Client: This site on YajA, a protein from Pseudomonadota, mixes small hydrophobic side chains with charged ones on its helices, next to a largely polar loop. How does an antibody Fv cover the nonpolar parts while still satisfying the charges and amides around them?

The target sequence is: MKSKPTPEQVKAARIAAGLSLKEAADTFGYQLNSWQMKESAGKASRSLSIGEYEYLLLLANQHPEYKIVKK

The starting heavy and light chains are: VH: QVQLVQSGPEVKKPGASVKVSCKASGYNVLKYYMSWVRQAPGQGLEWLGWINFYNGNTNYAQKFQGRVTMTTDTSTSTASMELRSLRSDDTAVYYCARRPSPGYLTTSAALHYALDPWGQGTLVTVSS VL: DIQMTQSPVSLSASVGDRVTITCRASQSIERVLNWYQQKPGRAPKLLIYYTDRLQTGGPSRFSGRGSETEFSLTISSLQPEDFATYYCQQGFGRPWTFGQGTKLEIK

Co-folded model of the target and the binder:
């Protein structure tokens, strides 16, 4: 069963995808500060959803089961 | 137990090619990249590139672009690195090292792109 | 490319000494800085990851600290088995690069 990613997992996936903090926020439709909280281990942190993390892993070419193929 | 076991030492002449293999055990190779790093005698560490086990995608250091090919065989959990057009300054110990992936791995080292573990190394000697 | 500059290149110290090795990145690496220990004739071994996290099973006398570009590895009380070369490595920007190494000799 899949669980929501930890802040460290989100940061690692963003780095693997080659995205800056702002690029990641823009890609997923978040304000920059909101994205930064997804990578923060503090009590105010908010996790990416499971679906959002799956997409981030696909962008990073690190999803265990699937890859993105351009049409 | 996670292990990376590399092929034995090689002696080559300039202009030849060498292929070094690295057999992984004790983990799901599809969730990791394999990185290749070399060390010339008495010198520091130099990254050559990496390969993604689950899709075969590669990233080569620009210095080696055109001379290096990395491949995987998922059925045997083996990564291979071939270096062509060898020169005497390619004499080095060649290491495979597991590159962590952010996937669903929970180990902290895996999430920070640390190389762990390393293979035992393969000495490649290029003599004219 | 992100350049990693270590200092000193080499040093000698006595058992029991406190030793500090530094590593500077040419740009911010968001704390993604790892340290390796390599003994002669052996493969490098991961010692510290993400600036200050000790790898499982590593001796507690090793510690790391750092900021965006300046990092250090400290051995609080040097032991004979700590004779090795130490490398820093950034895992933030491709290509992933290493410092040139610091050789630690025990007197």
């Amino acid at each position: 069963m899949k669980s929501k990613p930890t802040p460290e997992q989100v940061k690692a996936a963003r780095i693997a995808a080659g995205l800056s903090l702002k690029e990641a926020a823009d890609t997923f439709g978040y304000q920059l500060n909101s994205w930064q909280m997804k990578e923060s281990a503090g009590k105010a942190s908010r996790s990416l959803s499971i679906g959002e993390y799956e997409y981030l892993l696909l962008l990073a070419n690190q999803h265990p089961e699937y890859k993105i193929v351009k049409k | 137990q996670v292990q990376l076991v590399q092929s034995g030492p090689e002696v080559k002449k300039p202009g030849a090619s060498v292929k070094v293999s690295c057999k992984a055990s004790g983990y799901n190779v599809l969730k990791y990249y394999m990185s290749w790093v070399r060390q010339a005698p008495g010198q520091g560490l130099e990254w050559l590139g990496w390969i993604n086990f689950y899709n075969g995608n590669t990233n080569y250091a620009q210095k080696f672009q055109g001379r290096v090919t990395m491949t995987t065989d998922t059925s045997t959990s083996t990564a291979s690195m071939e270096l062509r057009s060898l020169r005497s300054d390619d004499t080095a110990v060649y290491y495979c090292a597991r590159r962590p992936s952010p996937g669903y791995l929970t180990t902290s080292a895996a999430l920070h792109y640390a190389l762990d573990p390393w293979g035992q190394g393969t000495l490649v000697t290029v003599s004219s | 490319d992100i350049q990693m500059t270590q200092s000193p290149v080499s040093l000698s110290a006595s058992v029991g000494d406190r030793v500090t090795i530094t590593c500077r990145a040419s740009q911010s690496i968001e704390r993604v800085l790892n340290w390796y220990q390599q003994k002669p004739g052996r493969a490098p071994k991961l010692l510290i990851y993400y600036t200050d996290r000790l790898q499982t099973g590593g001796p507690s006398r090793f510690s790391g600290r750092g900021s965006e570009t300046e990092f250090s590895l400290t051995i609080s009380s040097l032991q004979p088995e700590d004779f090795a070369t130490y490398y820093c490595q950034q895992g933030f920007g491709r290509p992933w690069t290493f410092g040139q190494g610091t050789k630690l000799e025990i007197k």

Consultant: It has to match shape and chemistry locally. All structures and outcomes here come from structure prediction, and no binding is measured. Numbering is sequential along each chain rather than by an antibody scheme.

At the start, heavy CDR-H3 lies against target E8, Q9, A12, I15 and Y53, while CDR-H2 hydrogen-bonds to target N61. The light chain meets target E8, K11, R14 and I15. Each design is compared with its parent, the best design so far.

Client: What happens with heavy L111I and light Y50K?

Consultant: The pair underperforms in silico. In the parent, heavy L111 in CDR-H3 rests against target E8, Q9 and A12, and light Y50 in CDR-L2 hydrogen-bonds to target K11. The variant has no reliable placement, so its contacts are unknown. A lysine facing K11 could be repelled, but the substitutions cannot be judged separately.

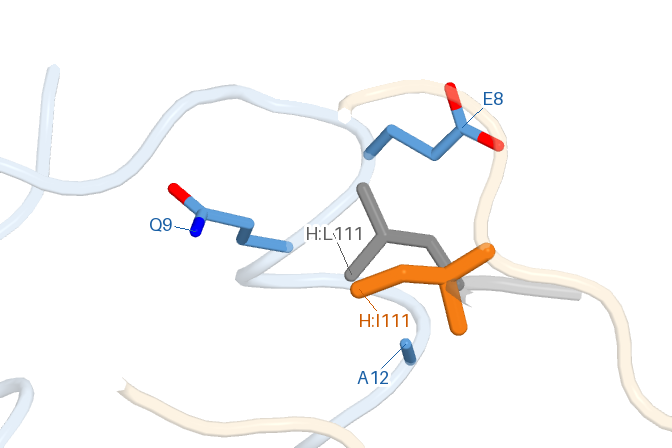
Heavy L111I beside target E8, Q9 and A12, with the old side chain gray, the new one orange and target residues blue. The close-ups each come from a single predicted structure, whose polar contacts are dashed; a bond that most other predictions lack is treated as absent in the text.

Client: And light G91L?

Consultant: It is predicted to destabilize the complex. Light G91 in CDR-L3 only grazes target I15, and with leucine the binding arrangement becomes uncertain. The loop may lack room for a side chain, or need glycine's backbone freedom.

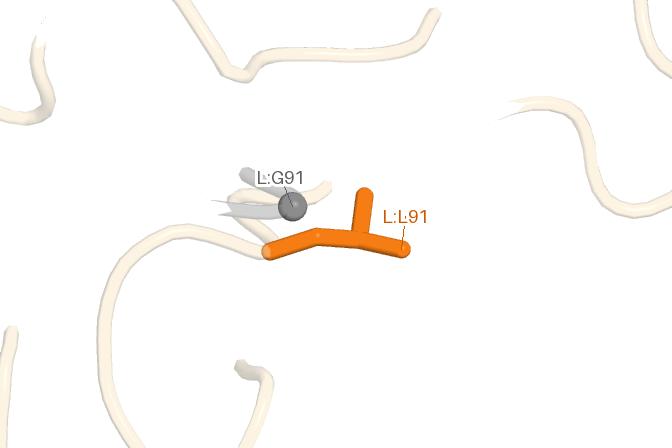
Light G91L laid onto the parent's pose, with no target residue close enough to draw.

Client: How does heavy L105N/Y113R fare?

Consultant: It underperforms in silico. In the parent's CDR-H3, the L105 backbone hydrogen-bonds to target Q9, while Y113 covers target A12 and I15 and bonds to the A12 backbone. No dependable pose emerges for the variant. Arginine plausibly suits that nonpolar patch poorly, though asparagine may contribute too.

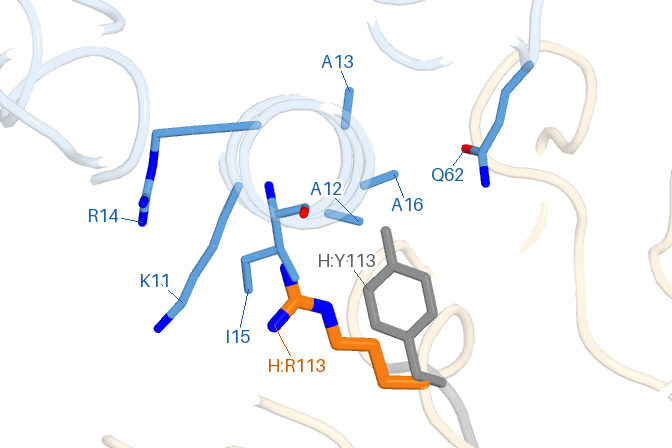
Heavy Y113R laid onto the parent's pose, near target K11, A12, I15 and A16.

Client: What about heavy N55I with light R53L?

Consultant: Together they are predicted to destabilize the complex. Heavy N55 in CDR-H2 hydrogen-bonds to target N61, and light R53 in CDR-L2 forms a salt bridge with target E8. The model cannot place this variant with confidence, but neither hydrocarbon replacement could supply those polar interactions.

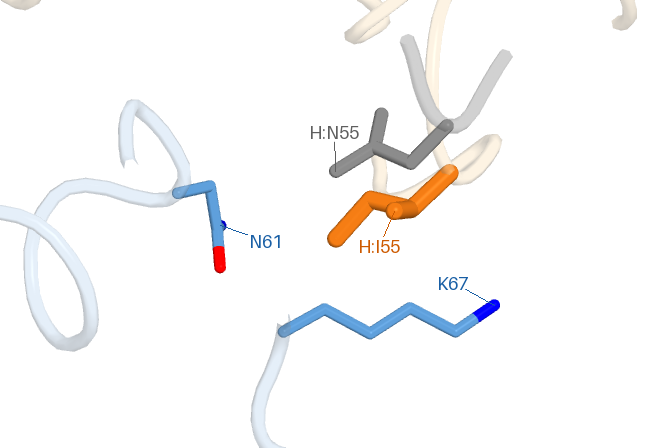
Heavy N55I near target N61 and K67.

Client: Suppose the only substitution is light R53Y.

Consultant: That underperforms in silico, again without a trustworthy pose. Tyrosine can donate a hydrogen bond but lacks the charge that pairs with target E8. As leucine is also uncharged, both results suggest that this parent benefits from the salt bridge.

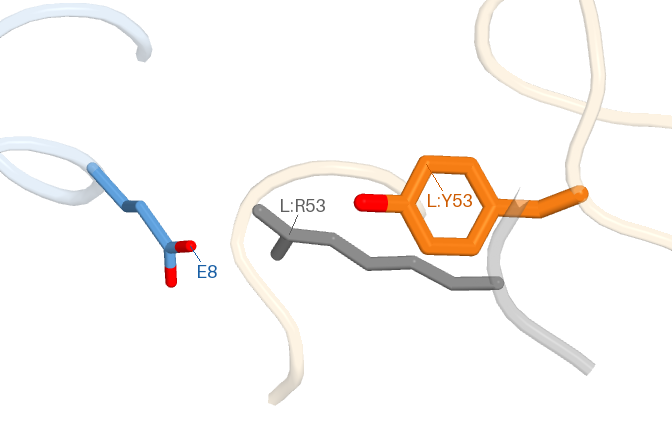
Light R53Y beside target E8.

Client: What does heavy P102F/L111I do?

Consultant: It performs about level with the parent in silico. In CDR-H3, F102 keeps proline's contacts with target A12 and Q62 but loses the backbone hydrogen bond to target Y53. I111 has no consistent contact where leucine met target E8, Q9 and A12, and heavy Y104 leaves target P64. The contacts don't explain why these losses are tolerated. The starting design remains the parent.

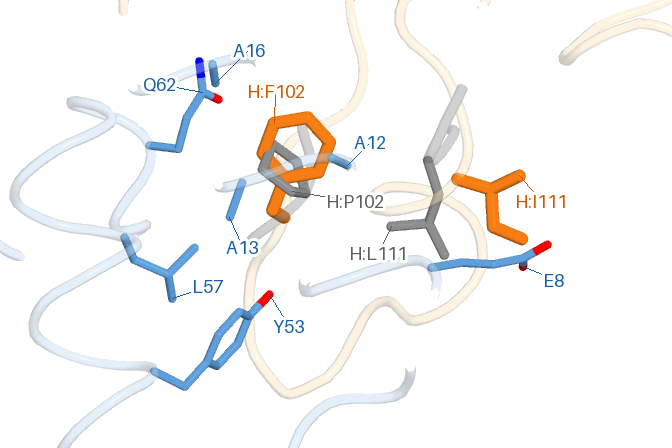
Heavy P102F/L111I with target residues including E8, A12, Y53 and Q62.

Client: And heavy Y54S with light P95T?

Consultant: This design is predicted to stabilize the complex, and it becomes the parent. In CDR-H2, heavy Y54 brushes target Y66, whereas serine brushes target P64. Light position 95, in CDR-L3, makes no lasting target contact with either residue.

The pose shifts, however. Heavy W50 now meets target N61, light V32 meets target I15, and light F92 reaches target G18. Heavy L111 leaves target E8, while heavy G103 and Y113 lose their hydrogen bonds to target Y53 and A12, respectively. A smaller side chain or a more flexible CDR-L3 might allow the reseating, but neither substitution is isolated.

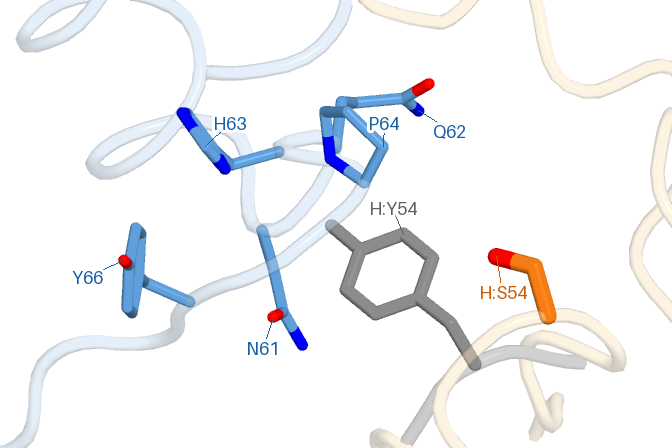
Heavy Y54S beside the target loop residues N61, Q62, H63, P64 and Y66.

Client: What is the effect of light G93N?

Consultant: It is predicted to destabilize the complex severely. Light G93 in CDR-L3 makes a backbone-to-backbone hydrogen bond with target I15, and the variant has no convincing placement. Such a close approach probably needs glycine's small size or unusual backbone angles.

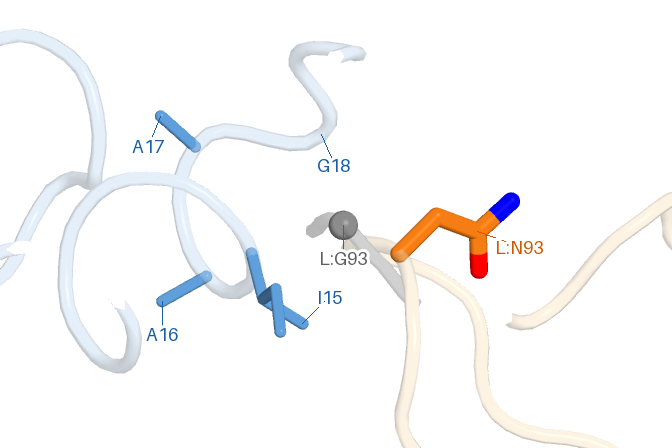
Light G93N near target I15, A16, A17 and G18.

Client: How about heavy Y33T/L105V?

Consultant: It outperforms the parent in silico, so both substitutions are carried forward. Heavy Y33 in CDR-H1 lies against target Q62 and hydrogen-bonds to the target N61 backbone, while threonine only skims Q62. In CDR-H3, leucine's faint contact with target Q9 gives way to valine packing against target E8. A closer fit to the helix may outweigh the lost bond, although the credit cannot be divided.

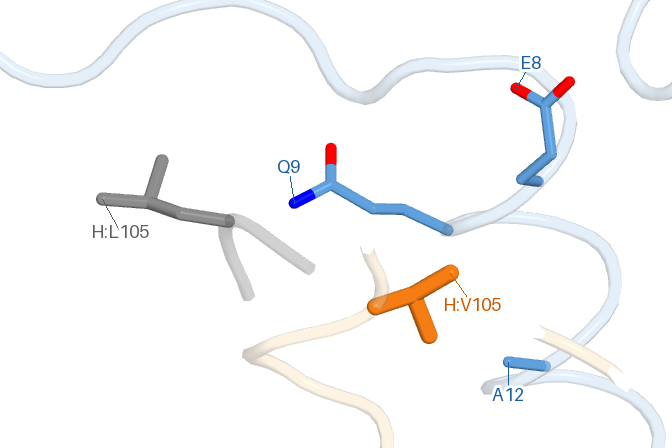
Heavy L105V with target E8, Q9 and A12, the old binder laid onto the new pose.

Client: What comes of heavy N57L with light F92G?

Consultant: The design underperforms in silico by a wide margin. In CDR-H2, leucine keeps asparagine's packing against target N61 and K67 but cannot hydrogen-bond to N61. In CDR-L3, phenylalanine covers target I15, G18 and L19, whereas glycine hardly reaches I15. Light V32 and G93 also lose I15, and light Y50 loses its bond to target K11.

Light E30 and R53 gain salt bridges to target K11 and E8, respectively, and heavy N55 bonds to the target N61 backbone. These gains apparently cannot replace the lost packing and hydrogen bonds.

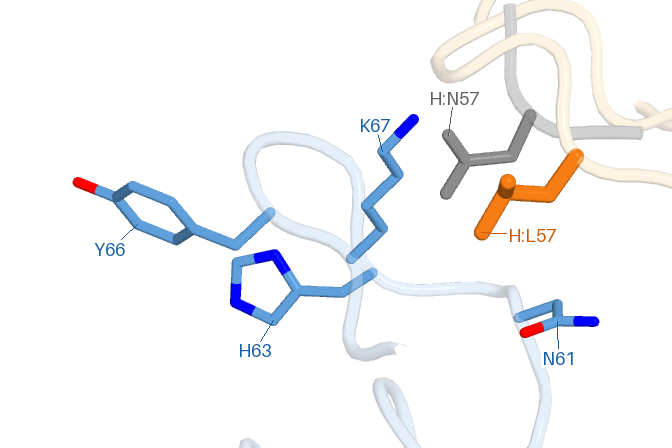
Heavy N57L among target N61, H63, Y66 and K67.

Client: And heavy S101N with light G91R?

Consultant: A large destabilization of the complex is predicted. Heavy S101 in CDR-H3 hydrogen-bonds to target Q62, but asparagine makes only glancing contact, and neighbouring heavy P102 loses target A12. Light R91, like glycine, merely grazes target I15. Either larger side chain could be disturbing the loops.

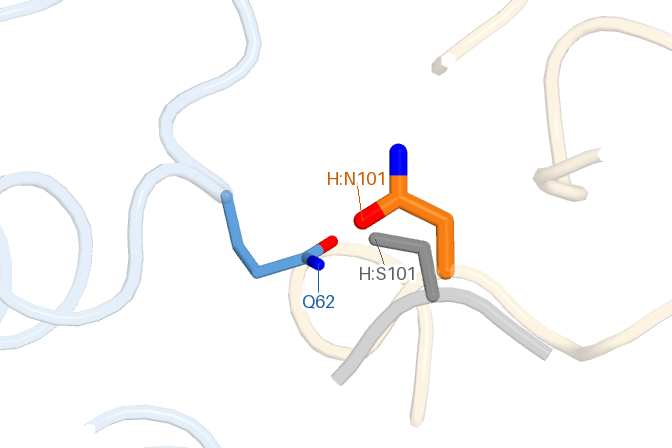
Heavy S101N beside target Q62.

Client: What about light E30D/V32I?

Consultant: It underperforms markedly in silico. In CDR-L1, E30 forms a salt bridge with target R14, which aspartate scarcely reaches. Valine and isoleucine both sit against target I15. The shorter acid is the likelier cause, though isoleucine's extra bulk cannot be ruled out.

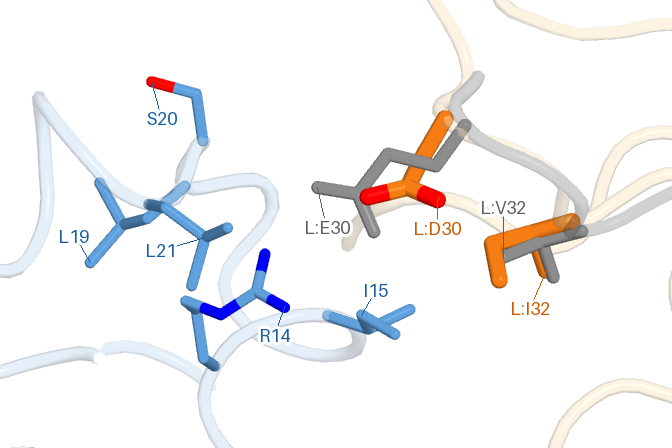
Light E30D/V32I near target R14, I15, L19, S20 and L21.

Client: How does heavy N55S do?

Consultant: It is predicted to stabilize the complex and becomes the new parent. Serine gives up asparagine's hydrogen bond to the target H63 backbone but stays against target P64, and heavy N57 gains a bond to the target Y66 backbone. The smaller residue may let CDR-H2 settle more favorably against this loop.

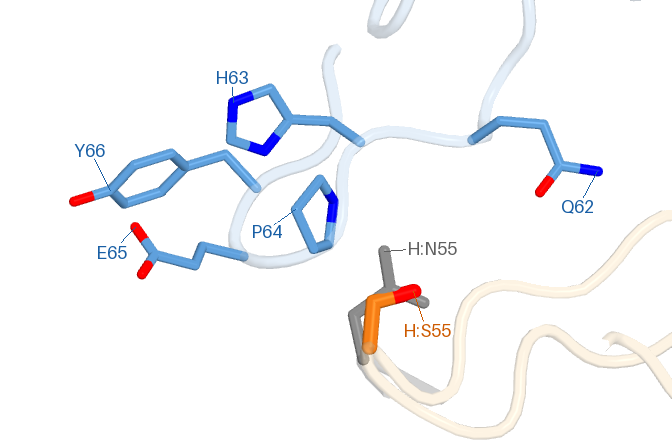
Heavy N55S beside target Q62, H63, P64, E65 and Y66.

Client: What happens with heavy T107S and light G91L?

Consultant: This pair underperforms in silico. Heavy position 107 in CDR-H3 loses its faint contact with target E8, and light L91 touches target I15 as lightly as glycine does. Heavy P102 gains a backbone hydrogen bond to target Y53 and heavy A109 meets target E8, so the contacts leave the decline unexplained. It does agree with G91L's result on its own.

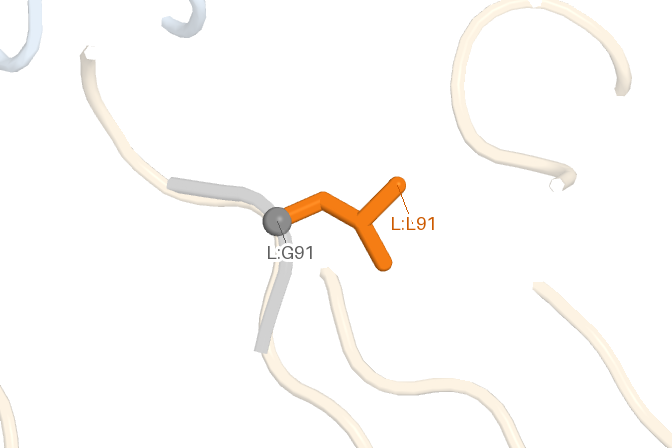
Light G91L, with no target residue near enough to be drawn.

Client: And heavy T33L/S54R?

Consultant: The complex is predicted to be about as stable as before, so the parent stays. In CDR-H1, leucine makes fuller contact with target Q62 than threonine does. In CDR-H2, arginine stays against target P64 but loses serine's bond to its backbone, and heavy G103 loses its backbone bond to target Q9. The gain and losses may cancel.

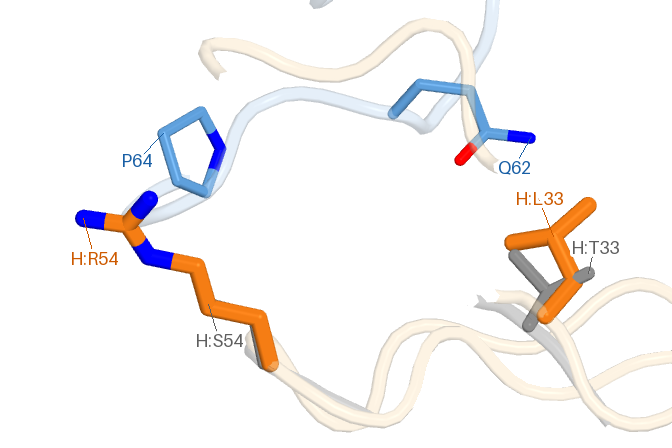
Heavy T33L/S54R with target Q62 and P64.

Client: Which design is best overall?

Consultant: The one carrying heavy Y33T/Y54S/N55S/L105V and light P95T. It far outperforms the start in silico, and its interface is predicted with confidence.

Its sequences are: VH: QVQLVQSGPEVKKPGASVKVSCKASGYNVLKYTMSWVRQAPGQGLEWLGWINFSSGNTNYAQKFQGRVTMTTDTSTSTASMELRSLRSDDTAVYYCARRPSPGYVTTSAALHYALDPWGQGTLVTVSS VL: DIQMTQSPVSLSASVGDRVTITCRASQSIERVLNWYQQKPGRAPKLLIYYTDRLQTGGPSRFSGRGSETEFSLTISSLQPEDFATYYCQQGFGRTWTFGQGTKLEIK

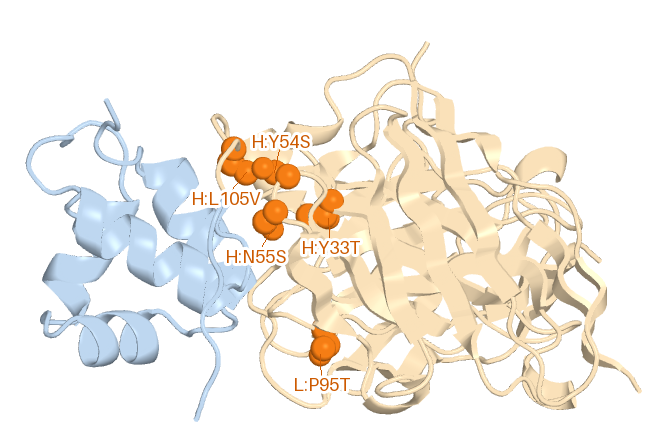
The final complex, with the target pale blue, the binder pale orange and side chains that differ from the start as orange spheres.

Client: So what does this target want from a binder?

Consultant: The predictions favor nonpolar and aromatic cover over target A12 and I15, supplied by heavy P102, V105 and Y113 and light V32 and F92. At the edge, they favor an acid long enough to reach target R14, as light E30 does, and a neutral hydrogen-bonding partner for target K11, as light Y50 provides.

Along the target loop from N61 to K67, they favor small polar residues: serines at heavy 54 and 55 beside P64, asparagines at heavy 57 and 59 for N61, and heavy N52 for Q62, with heavy W50 adding packing.

They disfavor replacing the glycines at light 91 and 93, the clearest warning because each has a single-substitution result. More tentatively, they argue against shortening light E30, stripping the ring from light F92, or trading hydrogen-bonding side chains in CDR-H2 for hydrocarbons.